Mutating a minibinder against a KTSC domain

The starting design is a helical minibinder of 92 residues, modelled against a KTSC domain-containing protein from Enterobacterales. It sits mostly on the target's loops.

Target sequence: MQRKRVSSTELFSVGYDAEKSQLEVELLNGSIYLYNGVARMIYEELMASKAKYRYYASYIKNSFPYEKTQ

Starting binder: SKRLKSLGLSKADRRELRRIVRELAGFRYKQRRYQERVAEAKAAGNEEEIEAAEEALEEFENPEFDRYYRKIRRILRKLSPENSEILLEALA

The binder's third helix runs from the target's Arg5 and Ser7 across to Leu28 and Asn29. Its fourth helix shares that last pair and reaches the target's Tyr33, Tyr53 and Lys61, while its second helix meets Thr9. All structures and effects on binding here are computed estimates, presumably reasonable but never measured. Each step mutates the baseline, meaning the best binder so far.

1. What does Tyr69His do in the binder's third helix? The modelled interaction gets stronger, and His69 joins the baseline. Tyrosine lay against the target's Arg5, Phe12 and Leu28 and hydrogen-bonded to the backbone of Val6 and Ser8. Histidine keeps the Ser8 and Leu28 contacts and hydrogen-bonds to Arg5, so a smaller polar ring may suit this partly polar site.

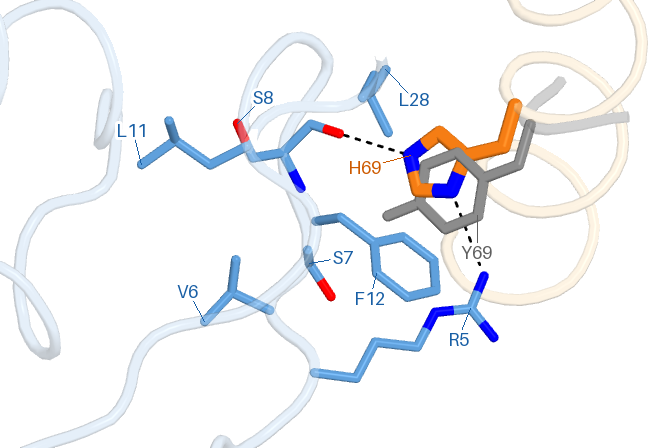
Tyr69His, with the old side chain gray, the new one orange and target residues, including Arg5, Ser8, Phe12 and Leu28, blue. Throughout, dashed lines are the polar contacts of just the one model drawn; the discussion ignores those that don't recur across predictions.

2. How do Asn62Ile in the third helix and Glu85Lys in the fourth fare together? They score far below the baseline. Position 62 gives up only a glancing contact with the target's Ser7, but position 85 loses its packing against Leu27 and Tyr33 and its hydrogen bond to Tyr33. The charge reversal is a plausible cause, though the mutations are not separated.

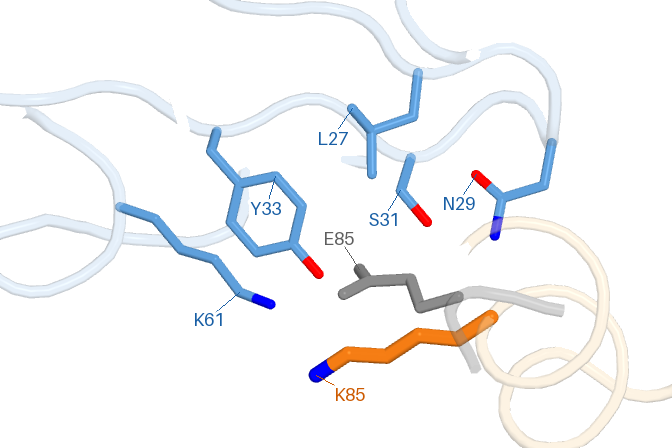
Glu85Lys near the target's Leu27, Asn29, Tyr33 and Lys61.

3. What follows from Arg73Glu in the third helix? Predicted affinity falls sharply. Arginine rested on the target's Phe12 and hydrogen-bonded to the backbone of Leu28. Glutamate, shorter and unable to donate that bond, simply lies against Leu28. The binder's Leu24 and Tyr68 also let go of target Thr9, suggesting a wider shift.

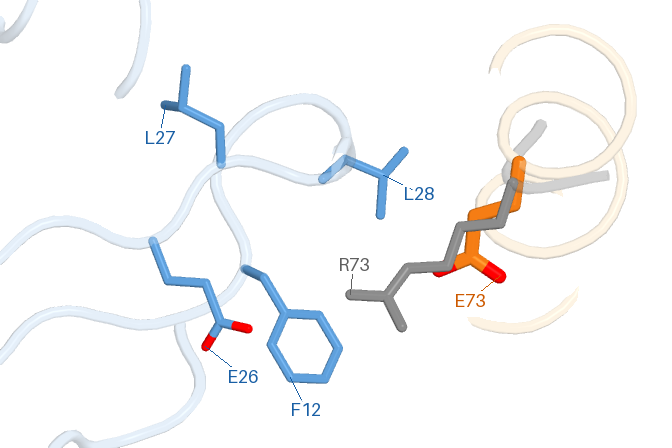
Arg73Glu beside the target's Phe12, Glu26, Leu27 and Leu28.

4. What if Tyr68His in the third helix accompanies Leu88His in the fourth? The modelled interaction gets much weaker. Tyr68 contacted the target's Thr9 and Leu28, and Leu88 fitted against its Glu10, Leu28 and Asn29. The variant cannot be placed reliably, so its contacts are unknown. Losing nonpolar cover over Leu28 may matter, through either mutation or both.

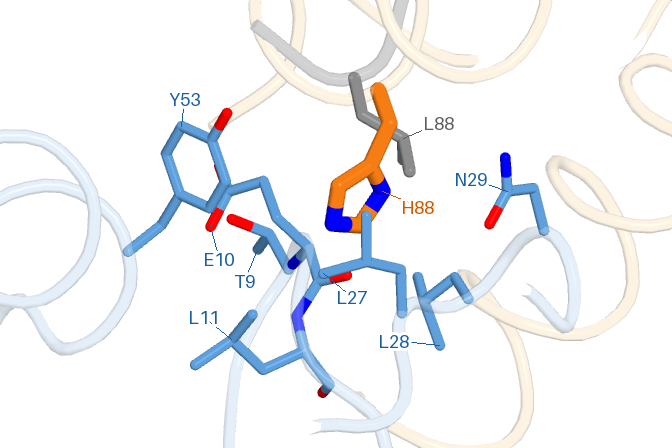
Leu88His, overlaid on the earlier design's pose, with target residues including Glu10, Leu28 and Asn29.

5. Does Gln35Trp in the second helix make a difference? Predicted affinity is about unchanged, and the baseline keeps glutamine. Gln35 had no lasting contact, whereas tryptophan leans on the target's Lys50. An aromatic ring can lie along a lysine's carbon chain, but here that seems to add little.

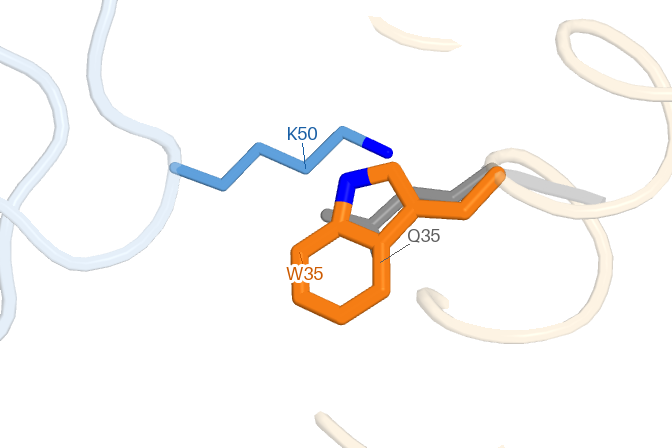
Gln35Trp and the target's Lys50.

6. How does the third helix take Ile72Met? The binder is predicted to bind more tightly, and Met72 is carried forward. Isoleucine only grazed the target's Leu28, while methionine settles against it, as the binder's Arg73 now does too. The longer, flexible chain probably fills the space better, although the backbone of binder Ala92 loses a hydrogen bond to target Glu10.

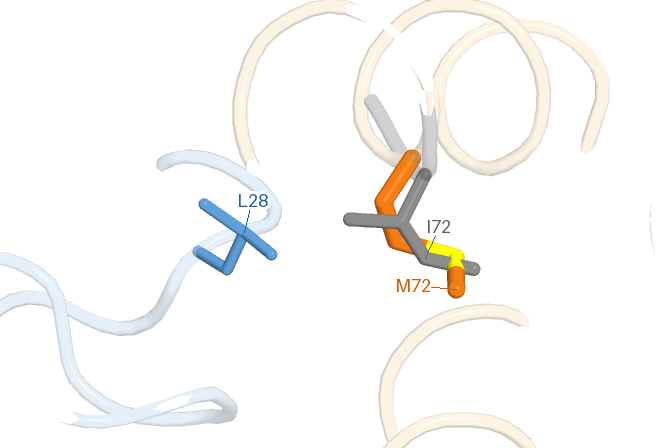
Ile72Met and the target's Leu28.

7. Where does Phe65Leu, also in the third helix, leave the design? It scores above the baseline and replaces it. Phenylalanine covered the target's Ser7 and Ser8, whereas leucine covers Ser7 and Thr9. The binder's Arg28 also trades its hydrogen bond with target Thr9 for a salt bridge with Glu10. A smaller nonpolar side chain may let this loop sit more comfortably.

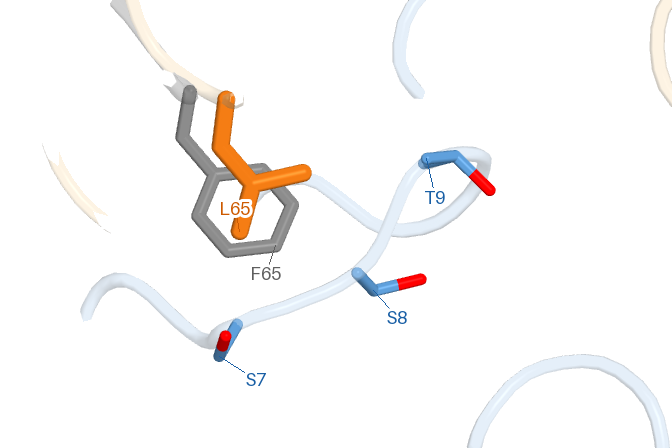
Phe65Leu beside the target's Ser7, Ser8 and Thr9.

8. What comes of pairing Ser6Ala in the first helix with His69Tyr? Predicted affinity falls. Position 6 has no stable target contact in either form. His69, by now touching the target's Ser8, Phe12 and Leu28, gives way to a tyrosine that also reaches Arg5 and Val6. Since this reverses step 1, tyrosine is the likelier cause, despite its broader contacts.

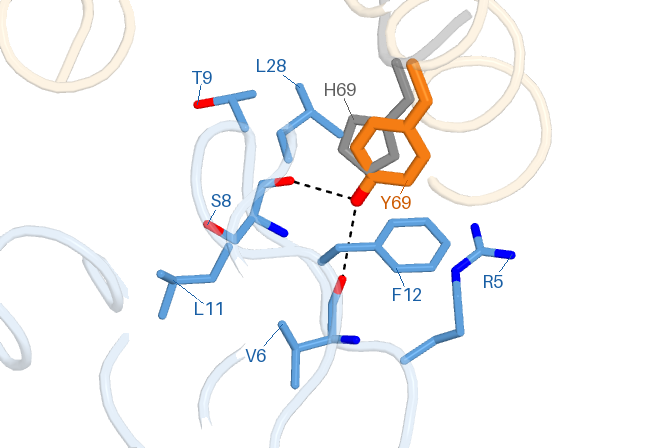
His69Tyr among target residues including Arg5, Val6, Ser8, Phe12 and Leu28.

9. What is the effect of Glu85Trp in the fourth helix? The binder is predicted to bind far more weakly. Tryptophan stays against the target's Leu27 and reaches Lys61, but loses glutamate's packing and hydrogen bond with Tyr33. Lysine lost these in step 2 as well, which suggests that this site favors a hydrogen-bond acceptor.

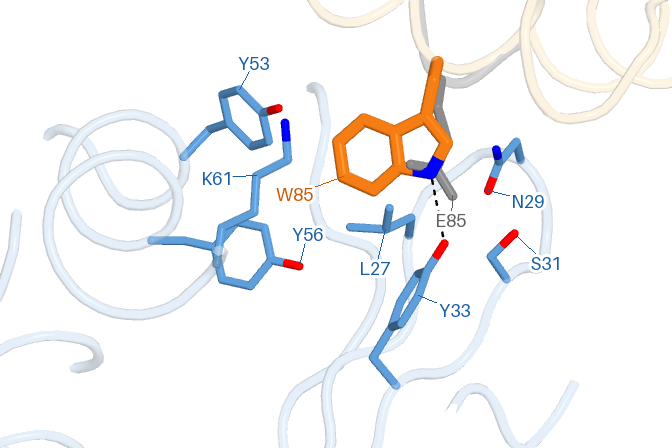
Glu85Trp with target residues including Leu27, Tyr33 and Lys61.

10. How does Glu61His in the third helix compare? The modelled interaction gets weaker. Glutamate merely brushed the target's Ser7, and histidine makes fuller contact with it, so the contacts do not explain the decline.

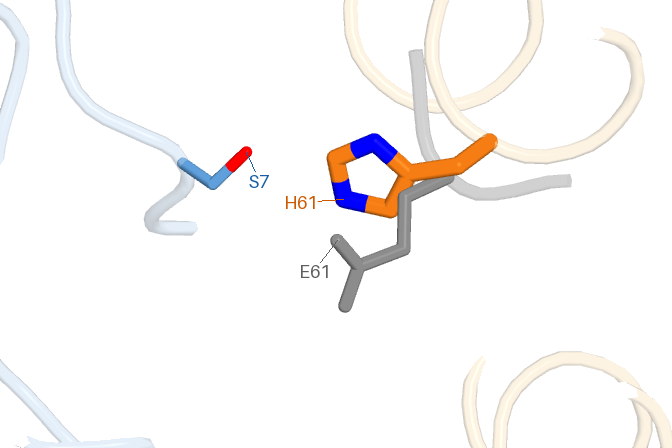
Glu61His and the target's Ser7.

11. What happens with Glu89Lys in the fourth helix? The variant scores below the baseline. Both side chains rest on the target's Tyr53, but only glutamate forms a salt bridge with its Lys61. Replacing that partner with another positive charge probably accounts for the drop.

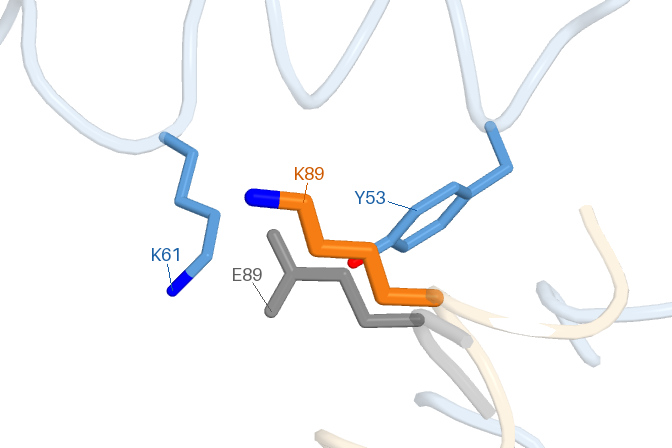
Glu89Lys near the target's Tyr53 and Lys61.

12. Does Leu76Glu in the third helix change the prediction? Predicted affinity falls steeply. Leucine sat against the target's Leu28 and Asn29, and the variant's placement is too uncertain to assign new contacts. Presumably it is costly to strip water from a charged group beside the nonpolar Leu28.

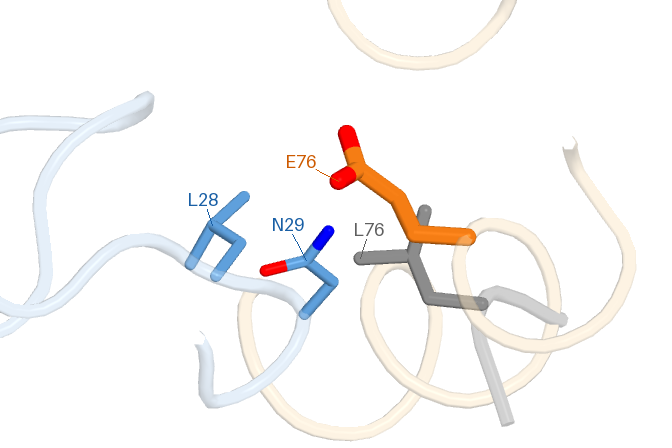
Leu76Glu with the target's Leu28 and Asn29.

13. What does Ser84Thr do in the fourth helix? The modelled interaction gets far weaker. Serine hydrogen-bonded to the target's Asn29, whereas threonine touches it without that bond. The binder's Glu85 also loses packing on target Leu27 and Tyr33, and binder Leu88 comes off Leu28. Threonine still has a hydroxyl, so its extra methyl group may be crowding a close fit.

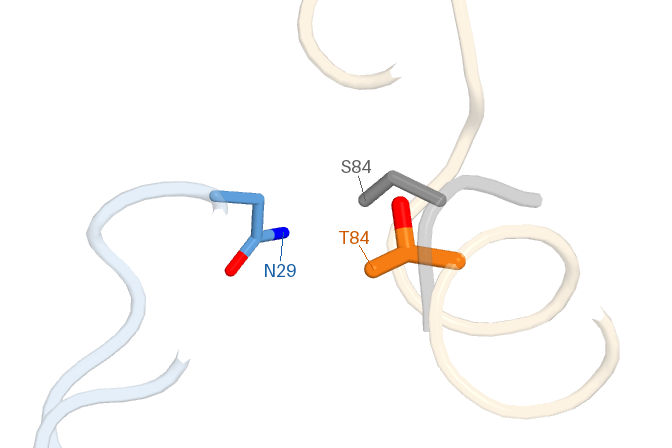
Ser84Thr and the target's Asn29.

14. How do Leu24Arg and Gln35Trp, both in the second helix, fare together? Predicted affinity rises, and both enter the baseline. Arginine preserves leucine's packing on the target's Thr9 and adds a salt bridge to Glu10, while tryptophan firms up a faint contact with Lys50. Gln35Trp alone changed little in step 5, which points toward the salt bridge, though that baseline was different and Leu24Arg is not tried alone.

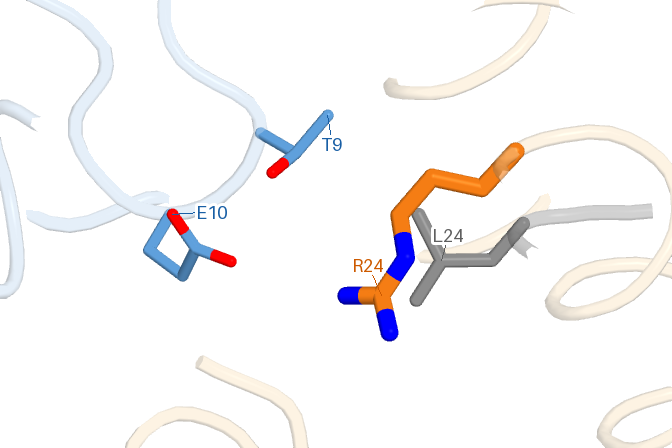
Leu24Arg beside the target's Thr9 and Glu10.

15. What about Leu65Lys with His69Arg in the third helix? The pair scores far below the baseline. Lysine replaces packing on the target's Ser7 with a hydrogen bond. Arginine keeps histidine's partners and adds a bond to the backbone of target Val6, but brings its positive charge close to Arg5. Repulsion is a reasonable explanation, although either mutation could contribute.

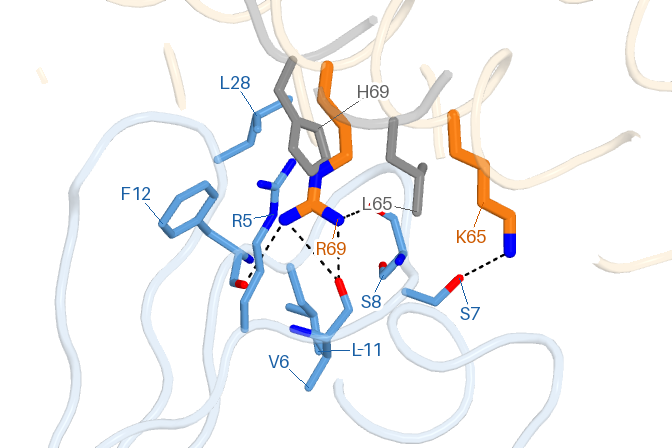
His69Arg and Leu65Lys with target residues including Arg5, Val6, Ser7, Ser8 and Phe12.

16. What results from Lys30His in the second helix? The design scores about level with the baseline, which stays as it is. Neither side chain makes a persistent contact with the target, so there is probably little to gain or lose.

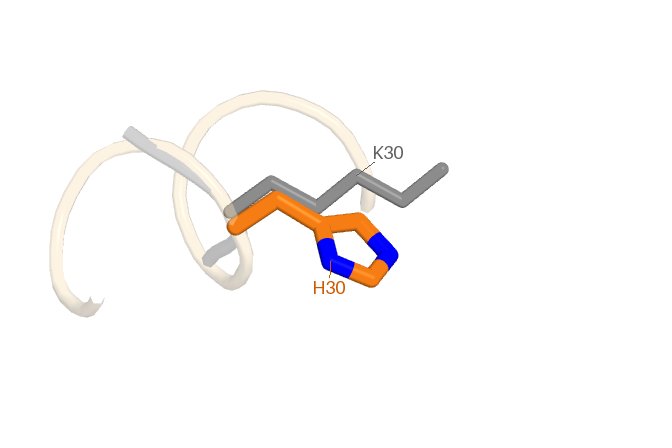
Lys30His, with no target residue near enough to draw.

17. How does Ala92Leu, in the loop ending the binder, turn out? The variant is predicted to bind more weakly. Alanine nestled against the target's Glu10 and Tyr53, while leucine meets Tyr53 and Arg54. The binder's Glu89 loses its hold on target Tyr53 and Lys61, and binder Leu88 leaves Leu28, so the added bulk may displace the fourth helix.

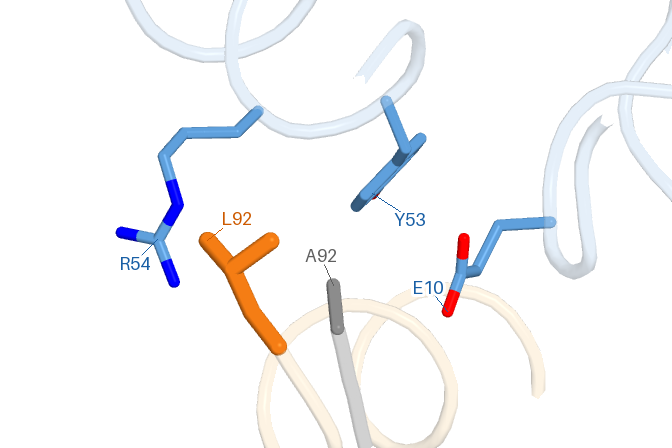
Ala92Leu near the target's Glu10, Tyr53 and Arg54.

The best design is the baseline set in step 14, carrying Leu24Arg, Gln35Trp, Phe65Leu, Tyr69His and Ile72Met. It is predicted to bind far more tightly than the start, and its interface is modelled with confidence.

Final binder: SKRLKSLGLSKADRRELRRIVRERAGFRYKQRRYWERVAEAKAAGNEEEIEAAEEALEEFENPELDRYHRKMRRILRKLSPENSEILLEALA

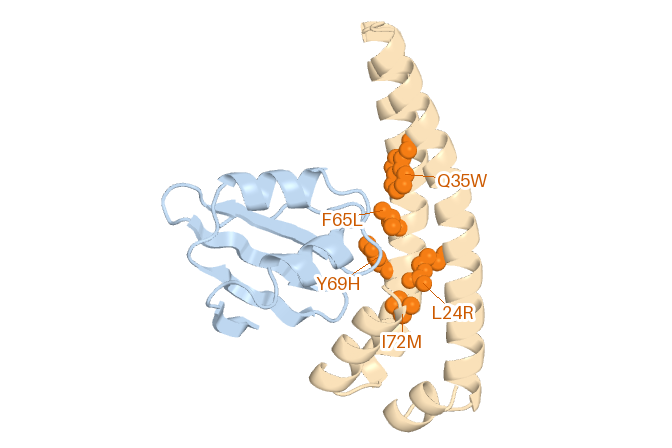
The final complex, with the target pale blue, the binder pale orange and side chains that differ from the start as orange spheres.

Against this target, the predictions favor nonpolar cover for its Leu28, supplied by the binder's Met72, Leu76 and Leu88. Beside them, they favor His69 and Arg73, which pack on target Phe12 and Leu28 while hydrogen-bonding to the backbone. Along the target's loop from Ser7 to Glu10, the preferred binder has glutamate at 61, leucine at 65 and arginines at 24 and 28 pairing with Glu10, though Arg28 is never varied.

On the binder's fourth helix and tail, the predictions favor serine at 84 for target Asn29, glutamates at 85 and 89 for target Tyr33 and Lys61, and a small residue at 92. They disfavor negative charge at binder positions 73 and 76, positive charge at 89, and added bulk at 84, 85 or 92. Paired mutations suggest, less firmly, avoiding positive charge at 69 and 85 as well.